# Tuning an antibody against a Chitinophaga carrier domain

The target is a carrier domain-containing protein from Chitinophaga, possibly just one domain of it. The site is a mostly helical surface with adjoining loops, and the binder is an antibody Fv.

Target: MIDTQKFLQEFKEQYVDGEATGMTMDSEFKKFPSWDSLTAISLLAEIKYRYNVDIEEDELNGCSRVADVYHLIEKKIAHA

Starting design: VH: EVQLVESGGGLVQPGGSLRLSCAASGFTISSYSMHWVRQAPGKGLEWVASIDAEAGLTYYADSVKGRFTISADTSKNTAYLQMNSLRAEDTAVYYCAREDKRVALDYWGQGTLVTVSS VL: DIQMTQSPSSLSASVGDRVTITCRASQSISNWLAWYQQKPGKAPKLLIYSASTLQSGVPSRFSGSRSGTDFTLTISSLQPEDFATYYCQQDFIAPLTFGQGTKVEIK

Computed backbone of the complex, before any changes:
């Protein structure tokens, strides 16, 4: 089980400093300032580094809330 | 033996409230996500809500957001669906189901009927 | 929201027939697709998860496949106990959505 507060902090760290301070697990992460293709790549790399799971770009594009990404990671870990 | 038993269904007037219970045995609900899925008479399945109690995450269908609240009491191994501001279109059999993240909704209860009628 | 379009809505078949049911997702859902069987007055029963993996205790005449956003449930030789309604469901992201169902009836 991934700690949700630690996950949220790591998620926020992929954004430009100060532009994700209000983010919660329920936030629509793609609507925050500095979301772009570089942020997406950085997030996928961080997820691979920390959890050793591969999230496809189409899968990330299909997520809306931070919690969606969390659940996708949990499911991918369970399937490994 | 995994079992899920729903209760709390009944007849209620529009605008009323009802709380459904899903008593689980044979597993610990905090280790799984619990779901409510409903089926209106003669209609298909509609997902309603889910809870991952250990992660503290809840999810709702747009049709019930703001009116329904899913919760879990891990000491009673029971999930709940608090239904407020009920409407005629909420009339359905309500199933609870367990999600095994390795699989899908692998165990279901037999359902409890909610009828919203004046 | 991800819409699941299931076809046909109903079909008539004889025991021994090969039956194919399709489900199309409105966007990519990877392999996060499950199939359920439901008989009248009963709760749904999981048949297939992850698009193609058979749930324990499900007969091998059931199989699932994926091509892009198109998913197929196949019953290789229909048996009397297979007359039921079948639902696909995406379990990729909330809201978790079902297809509208396919009723398989006796011809």
């Amino acid at each position: 089980m991934i700690d949700t507060q630690k996950f949220l902090q790591e998620f926020k760290e992929q954004y430009v400093d100060g532009e994700a301070t209000g983010m919660t697990m329920d936030s629509e992460f793609k609507k925050f300032p500095s979301w772009d293709s570089l942020t997406a790549i950085s997030l996928l790399a961080e997820i691979k580094y920390r959890y050793n799971v591969d999230i496809e770009e189409d899968e990330l594009n299909g997520c809306s809330r931070v919690a969606d990404v969390y659940h996708l990671i949990e499911k991918k870990i369970a399937h490994a | 033996e995994v079992q899920l038993v729903e209760s709390g269904g009944g007849l209620v007037q529009p605008g009323g409230s009802l709380r459904l219970s899903c008593a689980a045995s044979g597993f610990t609900i905090s280790s799984y996500s619990m779901h409510w899925v409903r089926q209106a008479p003669g209609k298909g399945l509609e997902w309603v809500a889910s809870i991952d109690a250990e992660a503290g995450l809840t999810y709702y269908a747009d049709s019930v957001k703001g009116r329904f609240t899913i919760s879990a009491d891990t000491s009673k191994n029971t999930a709940y669906l608090q239904m407020n501001s009920l409407r005629a279109e909420d009339t359905a059999v309500y199933y609870c189901a367990r999600e095994d993240k390795r699989v899908a909704l692998d165990y279901w209860g037999q359902g409890t009927l909610v009828t919203v009628s004046s | 929201d991800i819409q699941m379009t299931q076809s046909p809505s109903s079909l008539s078949a004889s025991v021994g027939d090969r039956v194919t049911i399709t489900c199309r997702a409105s966007q990519s859902i990877s392999n996060w697709l499950a199939w359920y069987q439901q008989k009248p007055g009963k709760a749904p029963k999981l048949l297939i998860y992850s698009a193609s993996t058979l749930q324990s205790g499900v007969p091998s005449r059931f199989s699932g496949s994926r091509s892009g956003t198109d998913f197929t449930l196949t019953i290789s030789s229909l048996q009397p106990e297979d007359f039921a309604t079948y639902y696909c469901q995406q379990d990729f992201i909330a809201p978790l959505t079902f297809g509208q169902g396919t009723k398989v009836e006796i011809k």

All structures and binding outcomes here are predictions from modeled complexes, not measurements. Binder residues are marked VH or VL and numbered sequentially along each chain; unmarked residues belong to the target. Each mutant is made from, and compared with, the best design so far, initially the starting design.

## 1. VH K101S + VL S30K

VH Lys101, in CDR-H3, makes a backbone hydrogen bond to His79. VL Ser30, in CDR-L1, hydrogen-bonds to Glu59. Does this pair undermine binding?

Prediction: Yes, severely. VH Ser101 keeps the backbone bond and VL Lys30 forms salt bridges with Glu56 and Asp58, but VL Trp32 loses its Glu59 hydrogen bond and Lys76 contact. That disturbance may outweigh the new charge pairs.

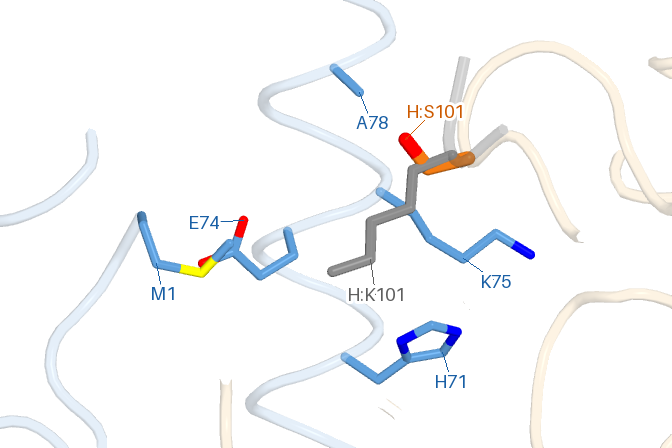
VH K101S near Glu74, Lys75 and Ala78, with the old side chain gray, the new one orange and target residues blue. Here and below, any dashes link polar atoms that lie close in one sampled model; the description keeps to bonds found in a majority of the models.

## 2. VH S33K + VH L57N

VH Ser33 has no steady target contact, while VH Leu57, in CDR-H2, rests against Met25, Ala67 and Tyr70. Is this mutant a worse binder?

Prediction: Yes, far worse. No reliable complex emerges, so contacts cannot explain it. Putting polar asparagine against a hydrophobic patch is one plausible cause.

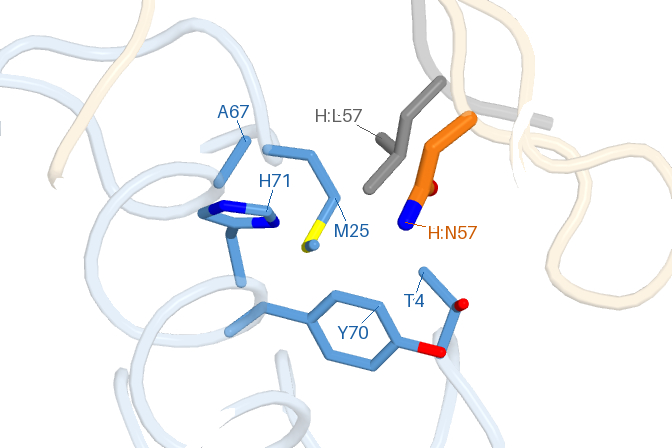
VH L57N beside Met25, Ala67 and Tyr70.

## 3. VH K101H + VL W32Y

VH Lys101 bonds to His79 through its backbone. VL Trp32 hydrogen-bonds to Glu59 and lies against Leu72, Lys75, Lys76 and His79. Do these substitutions favor binding or disfavor it?

Prediction: They disfavor it. VH His101 keeps its bond and adds contact with Glu74, but VL Tyr32 retains only Leu72 and Lys75. The smaller ring may cover too little, though the effects cannot be separated.

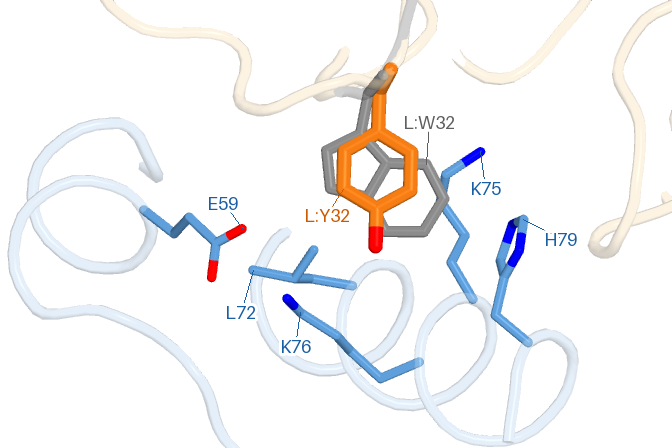
VL W32Y among Glu59, Leu72, Lys75, Lys76 and His79.

## 4. VL F92L

VL Phe92, in CDR-L3, touches Glu59, Gly62 and Leu72. Does leucine leave binding better or worse?

Prediction: Better, and this mutant becomes the best design so far. VL Leu92 keeps Glu59 and Leu72. VH Glu99 gains a hydrogen bond to His71 and VL Trp32 packs against Glu59, although VL Asp91 loses its Lys75 salt bridge. A smaller hydrophobic side chain may let its neighbors settle.

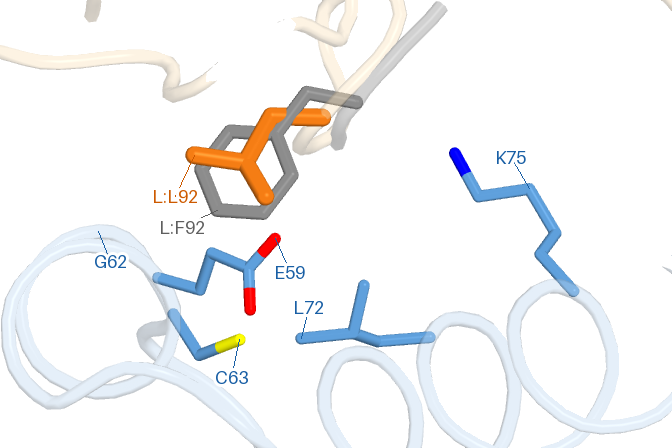
VL F92L beside Glu59, Gly62 and Leu72.

## 5. VH Y59W + VH V103G

VH Tyr59, in CDR-H2, contacts Ala67 and hydrogen-bonds to its backbone. VH Val103, in CDR-H3, grazes His79. Would you regret ordering this mutant?

Prediction: No, binding improves, and both substitutions carry forward. VH Trp59 covers Ala67 and His71 and hydrogen-bonds to Asp68, while VH Gly103 only brushes Lys75. VH Lys101 loses its Glu74 salt bridge. The broader ring, the reduced bulk in CDR-H3 or both may help.

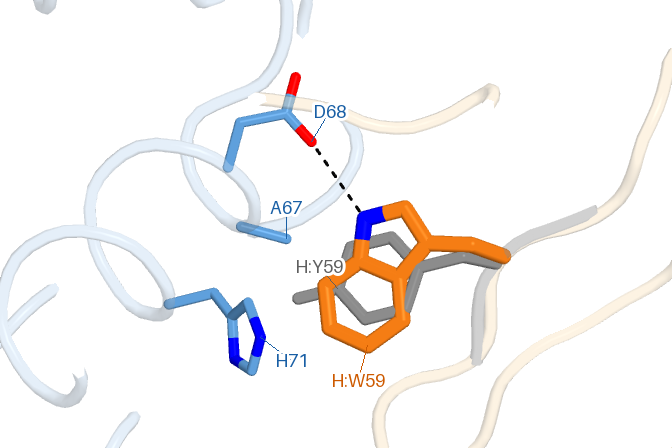
VH Y59W with Ala67, Asp68 and His71.

## 6. VH E54Y + VL S50T

VH Glu54, in CDR-H2, lies against Met1, and VL Ser50, in CDR-L2, just reaches His79. Does this pair undercut the best design so far?

Prediction: No, it builds on it, and both substitutions stay. VH Tyr54 still contacts Met1, while VL Thr50 and framework VL Tyr49 now pack against His79. Threonine's extra methyl group may help enclose that histidine.

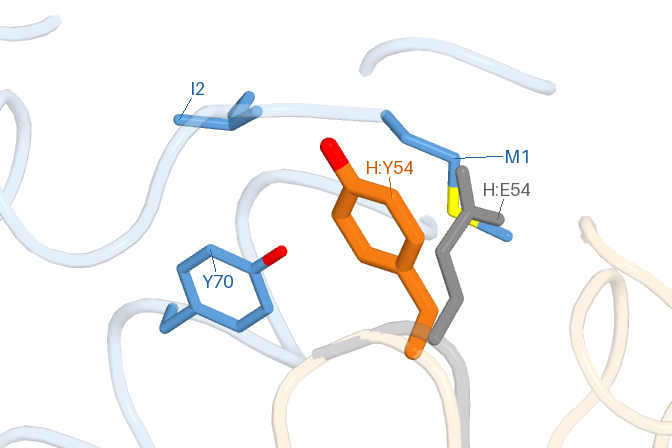
VH E54Y near Met1, Ile2 and Tyr70.

## 7. VH G103Y

VH Gly103 makes only glancing contact with Lys75. Is the tyrosine mutant worse at binding?

Prediction: Yes, much worse. VH Tyr103 merely grazes His79, and salt bridges return from VH Lys101 to Glu74 and VL Asp91 to Lys75. These contacts do not explain the drop; the loop may need glycine's small size or flexibility.

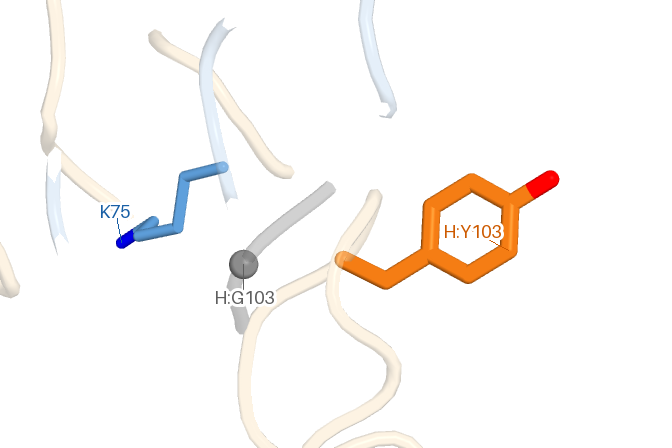
VH G103Y near Lys75.

## 8. VH E99D

VH Glu99, in CDR-H3, hydrogen-bonds to His71. Does shortening it help or hinder binding?

Prediction: It hinders. VH Asp99 scarcely reaches His71, and contacts from VH Arg102 to Ala78 and VL Leu92 to Leu72 disappear. The charge is unchanged, so reach probably matters.

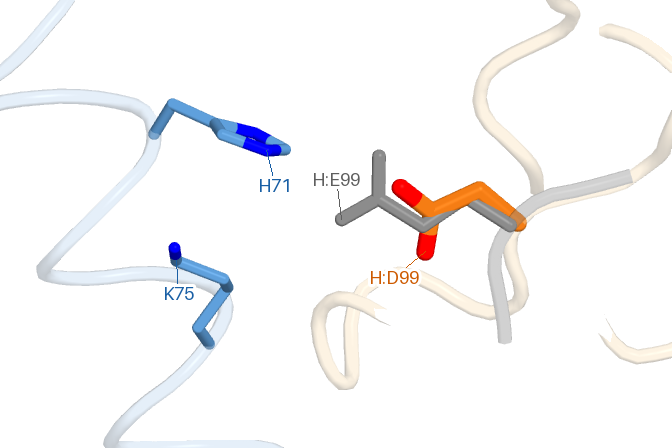
VH E99D beside His71 and Lys75.

## 9. VH A55R + VH T58S

In CDR-H2, VH Ala55 rests on Tyr70 and VH Thr58 makes a backbone hydrogen bond to Arg65. Is binding better or worse with this pair?

Prediction: Worse. VH Arg55 touches Met1 and Thr4, hydrogen-bonds to Tyr70 and forms a salt bridge with Glu74, while VH Ser58 keeps the backbone bond. However, VH Trp59 loses His71, suggesting the loop accommodates the changes at a cost.

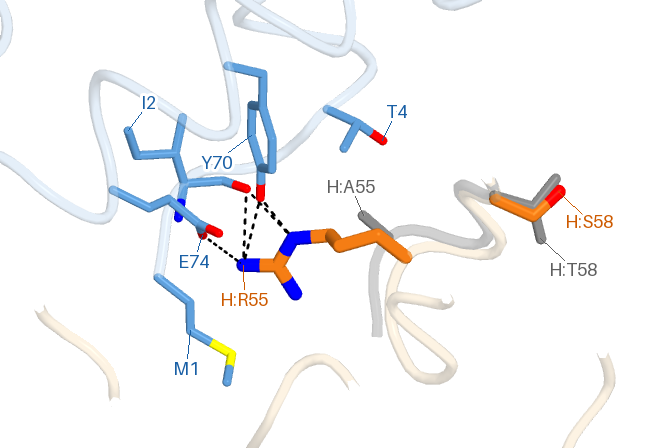
VH A55R + VH T58S, with Met1, Thr4, Tyr70 and Glu74.

## 10. VL W32E

VL Trp32 spans Glu59, Leu72, Lys75, Lys76 and His79, hydrogen-bonding to the first. Would glutamate be an order to regret?

Prediction: Probably, as binding falls sharply. VL Glu32 makes only a hydrogen bond to His79. The nearby lysines offer no salt bridge in return, and losing the ring's broad packing is the likely cause.

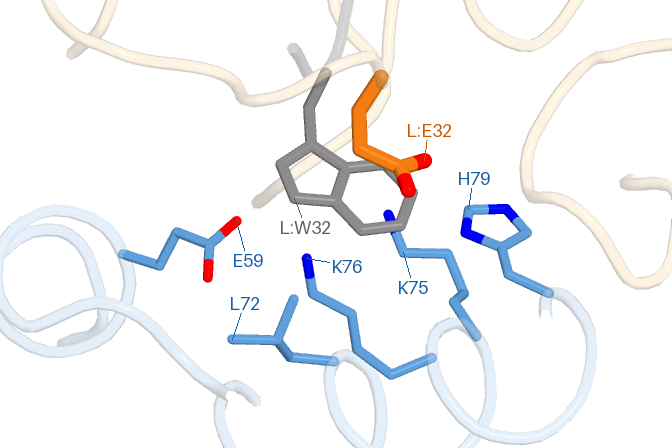
VL W32E among Glu59, Leu72, Lys75, Lys76 and His79.

## 11. VH A55L + VH W59E

VH Ala55 touches Tyr70. VH Trp59 covers Arg65, Ala67 and His71 and hydrogen-bonds to Asp68. Do these substitutions weaken the interface?

Prediction: Yes, they weaken it. VH Leu55 reaches Met25, Tyr70 and His71, but VH Leu57 loses Tyr70 and VH Glu99 loses its His71 bond. VH Glu59 pairs with Arg65 yet sits near the like-charged Asp68. Crowding, repulsion and lost ring packing could all contribute.

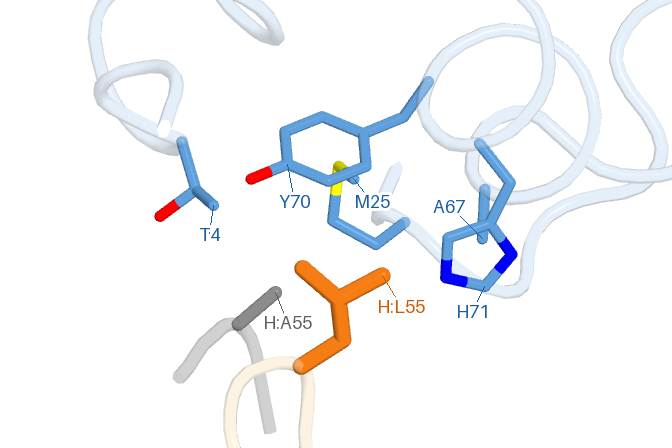
VH A55L near Met25, Tyr70 and His71.

## 12. VH Y54G

VH Tyr54 packs against Met1. Is the mutant a poorer binder without this ring?

Prediction: No, it is about equivalent, and the best design so far keeps tyrosine. VH Gly54 hardly touches Met1, so that contact seems dispensable. The gain in mutant 6 may therefore owe more to VL S50T, or to removing the glutamate.

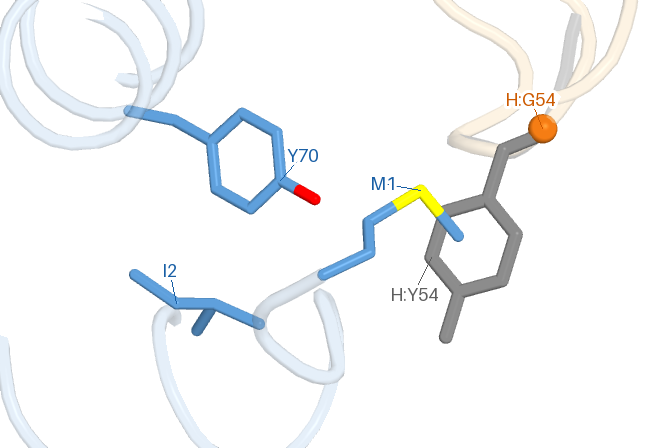
VH Y54G near Met1, Ile2 and Tyr70.

## 13. VH Y54P + VL D91P

VH Tyr54 contacts Met1, and VL Asp91, in CDR-L3, makes a backbone hydrogen bond to Lys75. Do two prolines favor binding or disfavor it?

Prediction: They strongly disfavor it. VH Pro54 has no stable contact, VL Pro91 keeps the backbone bond, and VH Arg102 lets go of Ala78 and His79. Since glycine is tolerated at VH 54, backbone restriction by either proline is a likelier cause than losing Met1.

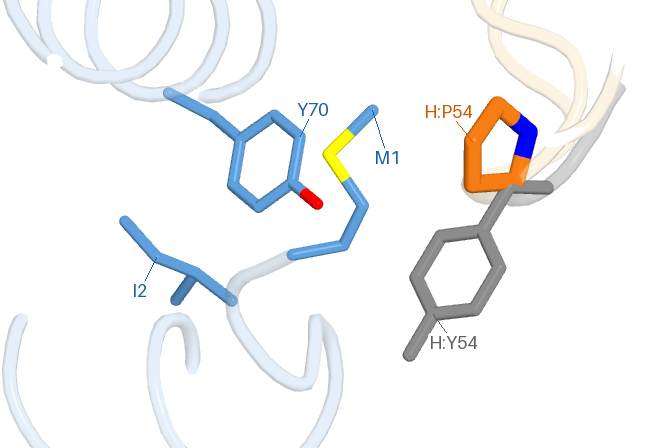
VH Y54P near Met1, Ile2 and Tyr70.

## 14. VH E99H

VH Glu99 supplies a hydrogen bond to His71. Does histidine leave binding better or worse?

Prediction: Far worse. VH His99 loses that bond and only brushes Lys75, while VH Arg102 stops packing on His79 and VL Leu92 on Leu72. Together with mutant 8, this suggests that both glutamate's length and its carboxylate matter.

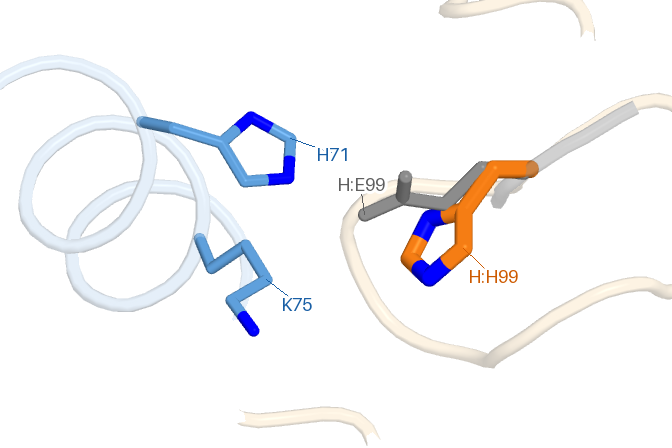
VH E99H beside His71 and Lys75.

## 15. VH Y54D + VH G103D

VH Tyr54 lies against Met1, and VH Gly103 skims Lys75. Would you regret ordering two aspartates?

Prediction: Probably, since binding is much poorer. VH Asp54 still contacts Met1 and VH Asp103 grazes His79, so contacts explain little. Mutant 7 makes the loss of glycine a suspect, though added negative charge could also hurt.

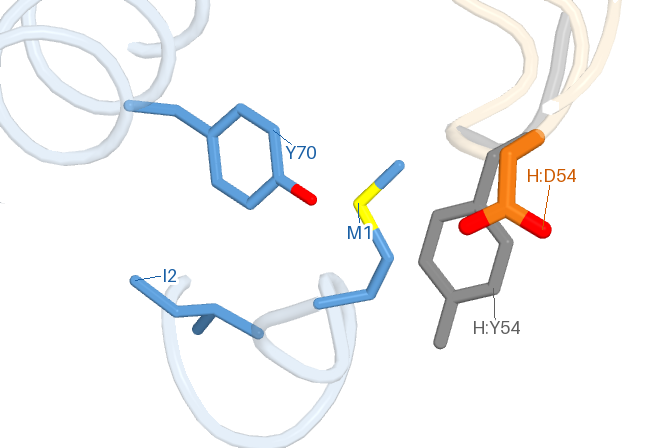
VH Y54D near Met1, Ile2 and Tyr70.

## 16. VH A55V + VL W32K

VH Ala55 rests on Tyr70, while VL Trp32 spans Glu59, Leu72, Lys75, Lys76 and His79. Does this pair undermine the best design so far?

Prediction: Yes, badly. The binder shifts position, VH Val55 only grazes Met1, and VL Lys32 finds no lasting contact. VH Glu99 also loses its His71 bond. Removing the tryptophan plausibly costs an anchor, as in mutant 10, though valine may contribute.

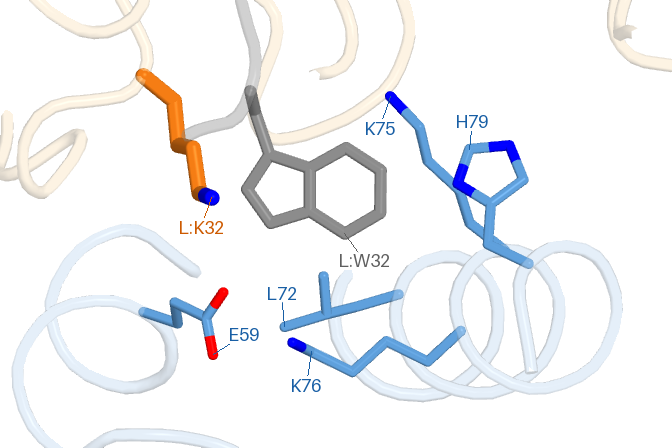
VL W32K among Glu59, Leu72, Lys75, Lys76 and His79.

## The best design and what the target wants

Mutant 6 is the best overall, carrying VH E54Y + VH Y59W + VH V103G + VL S50T + VL F92L. It is predicted to bind far better than the starting design, with a confidently modeled interface.

Final design: VH: EVQLVESGGGLVQPGGSLRLSCAASGFTISSYSMHWVRQAPGKGLEWVASIDAYAGLTWYADSVKGRFTISADTSKNTAYLQMNSLRAEDTAVYYCAREDKRGALDYWGQGTLVTVSS VL: DIQMTQSPSSLSASVGDRVTITCRASQSISNWLAWYQQKPGKAPKLLIYTASTLQSGVPSRFSGSRSGTDFTLTISSLQPEDFATYYCQQDLIAPLTFGQGTKVEIK

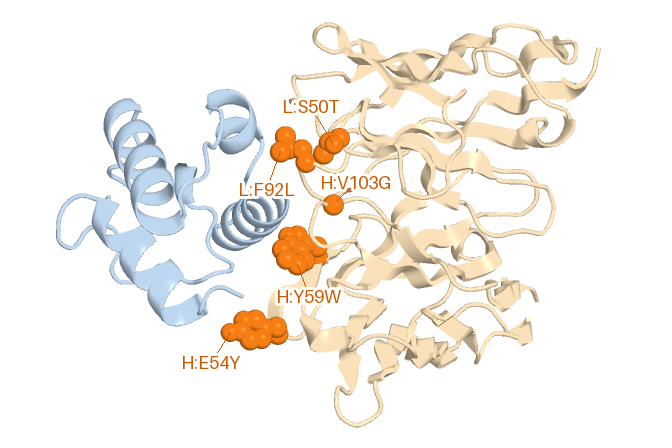
The final complex, with the target pale blue, the binder pale orange and side chains that differ from the start as orange spheres.

The predictions favor tryptophan at VL 32, spanning the surface from Glu59 to His79, with leucine rather than phenylalanine at VL 92 against Leu72. They favor glutamate at VH 99 to reach His71, and glycine at VH 103.

With less certainty, because these positions change only in pairs, they favor tryptophan at VH 59 over Ala67 and His71, hydrophobic leucine at VH 57, and small alanine at VH 55 beside Tyr70. VL Thr50 and VH Arg102 help surround His79, while VH 54 accepts either tyrosine or glycine.

Avoid charged replacements for the tryptophans, bulk at VH 55 or VH 103, and the paired prolines at VH 54 and VL 91. Above all, do not chase salt bridges at the expense of fit: several mutants gain them and are still predicted to bind worse.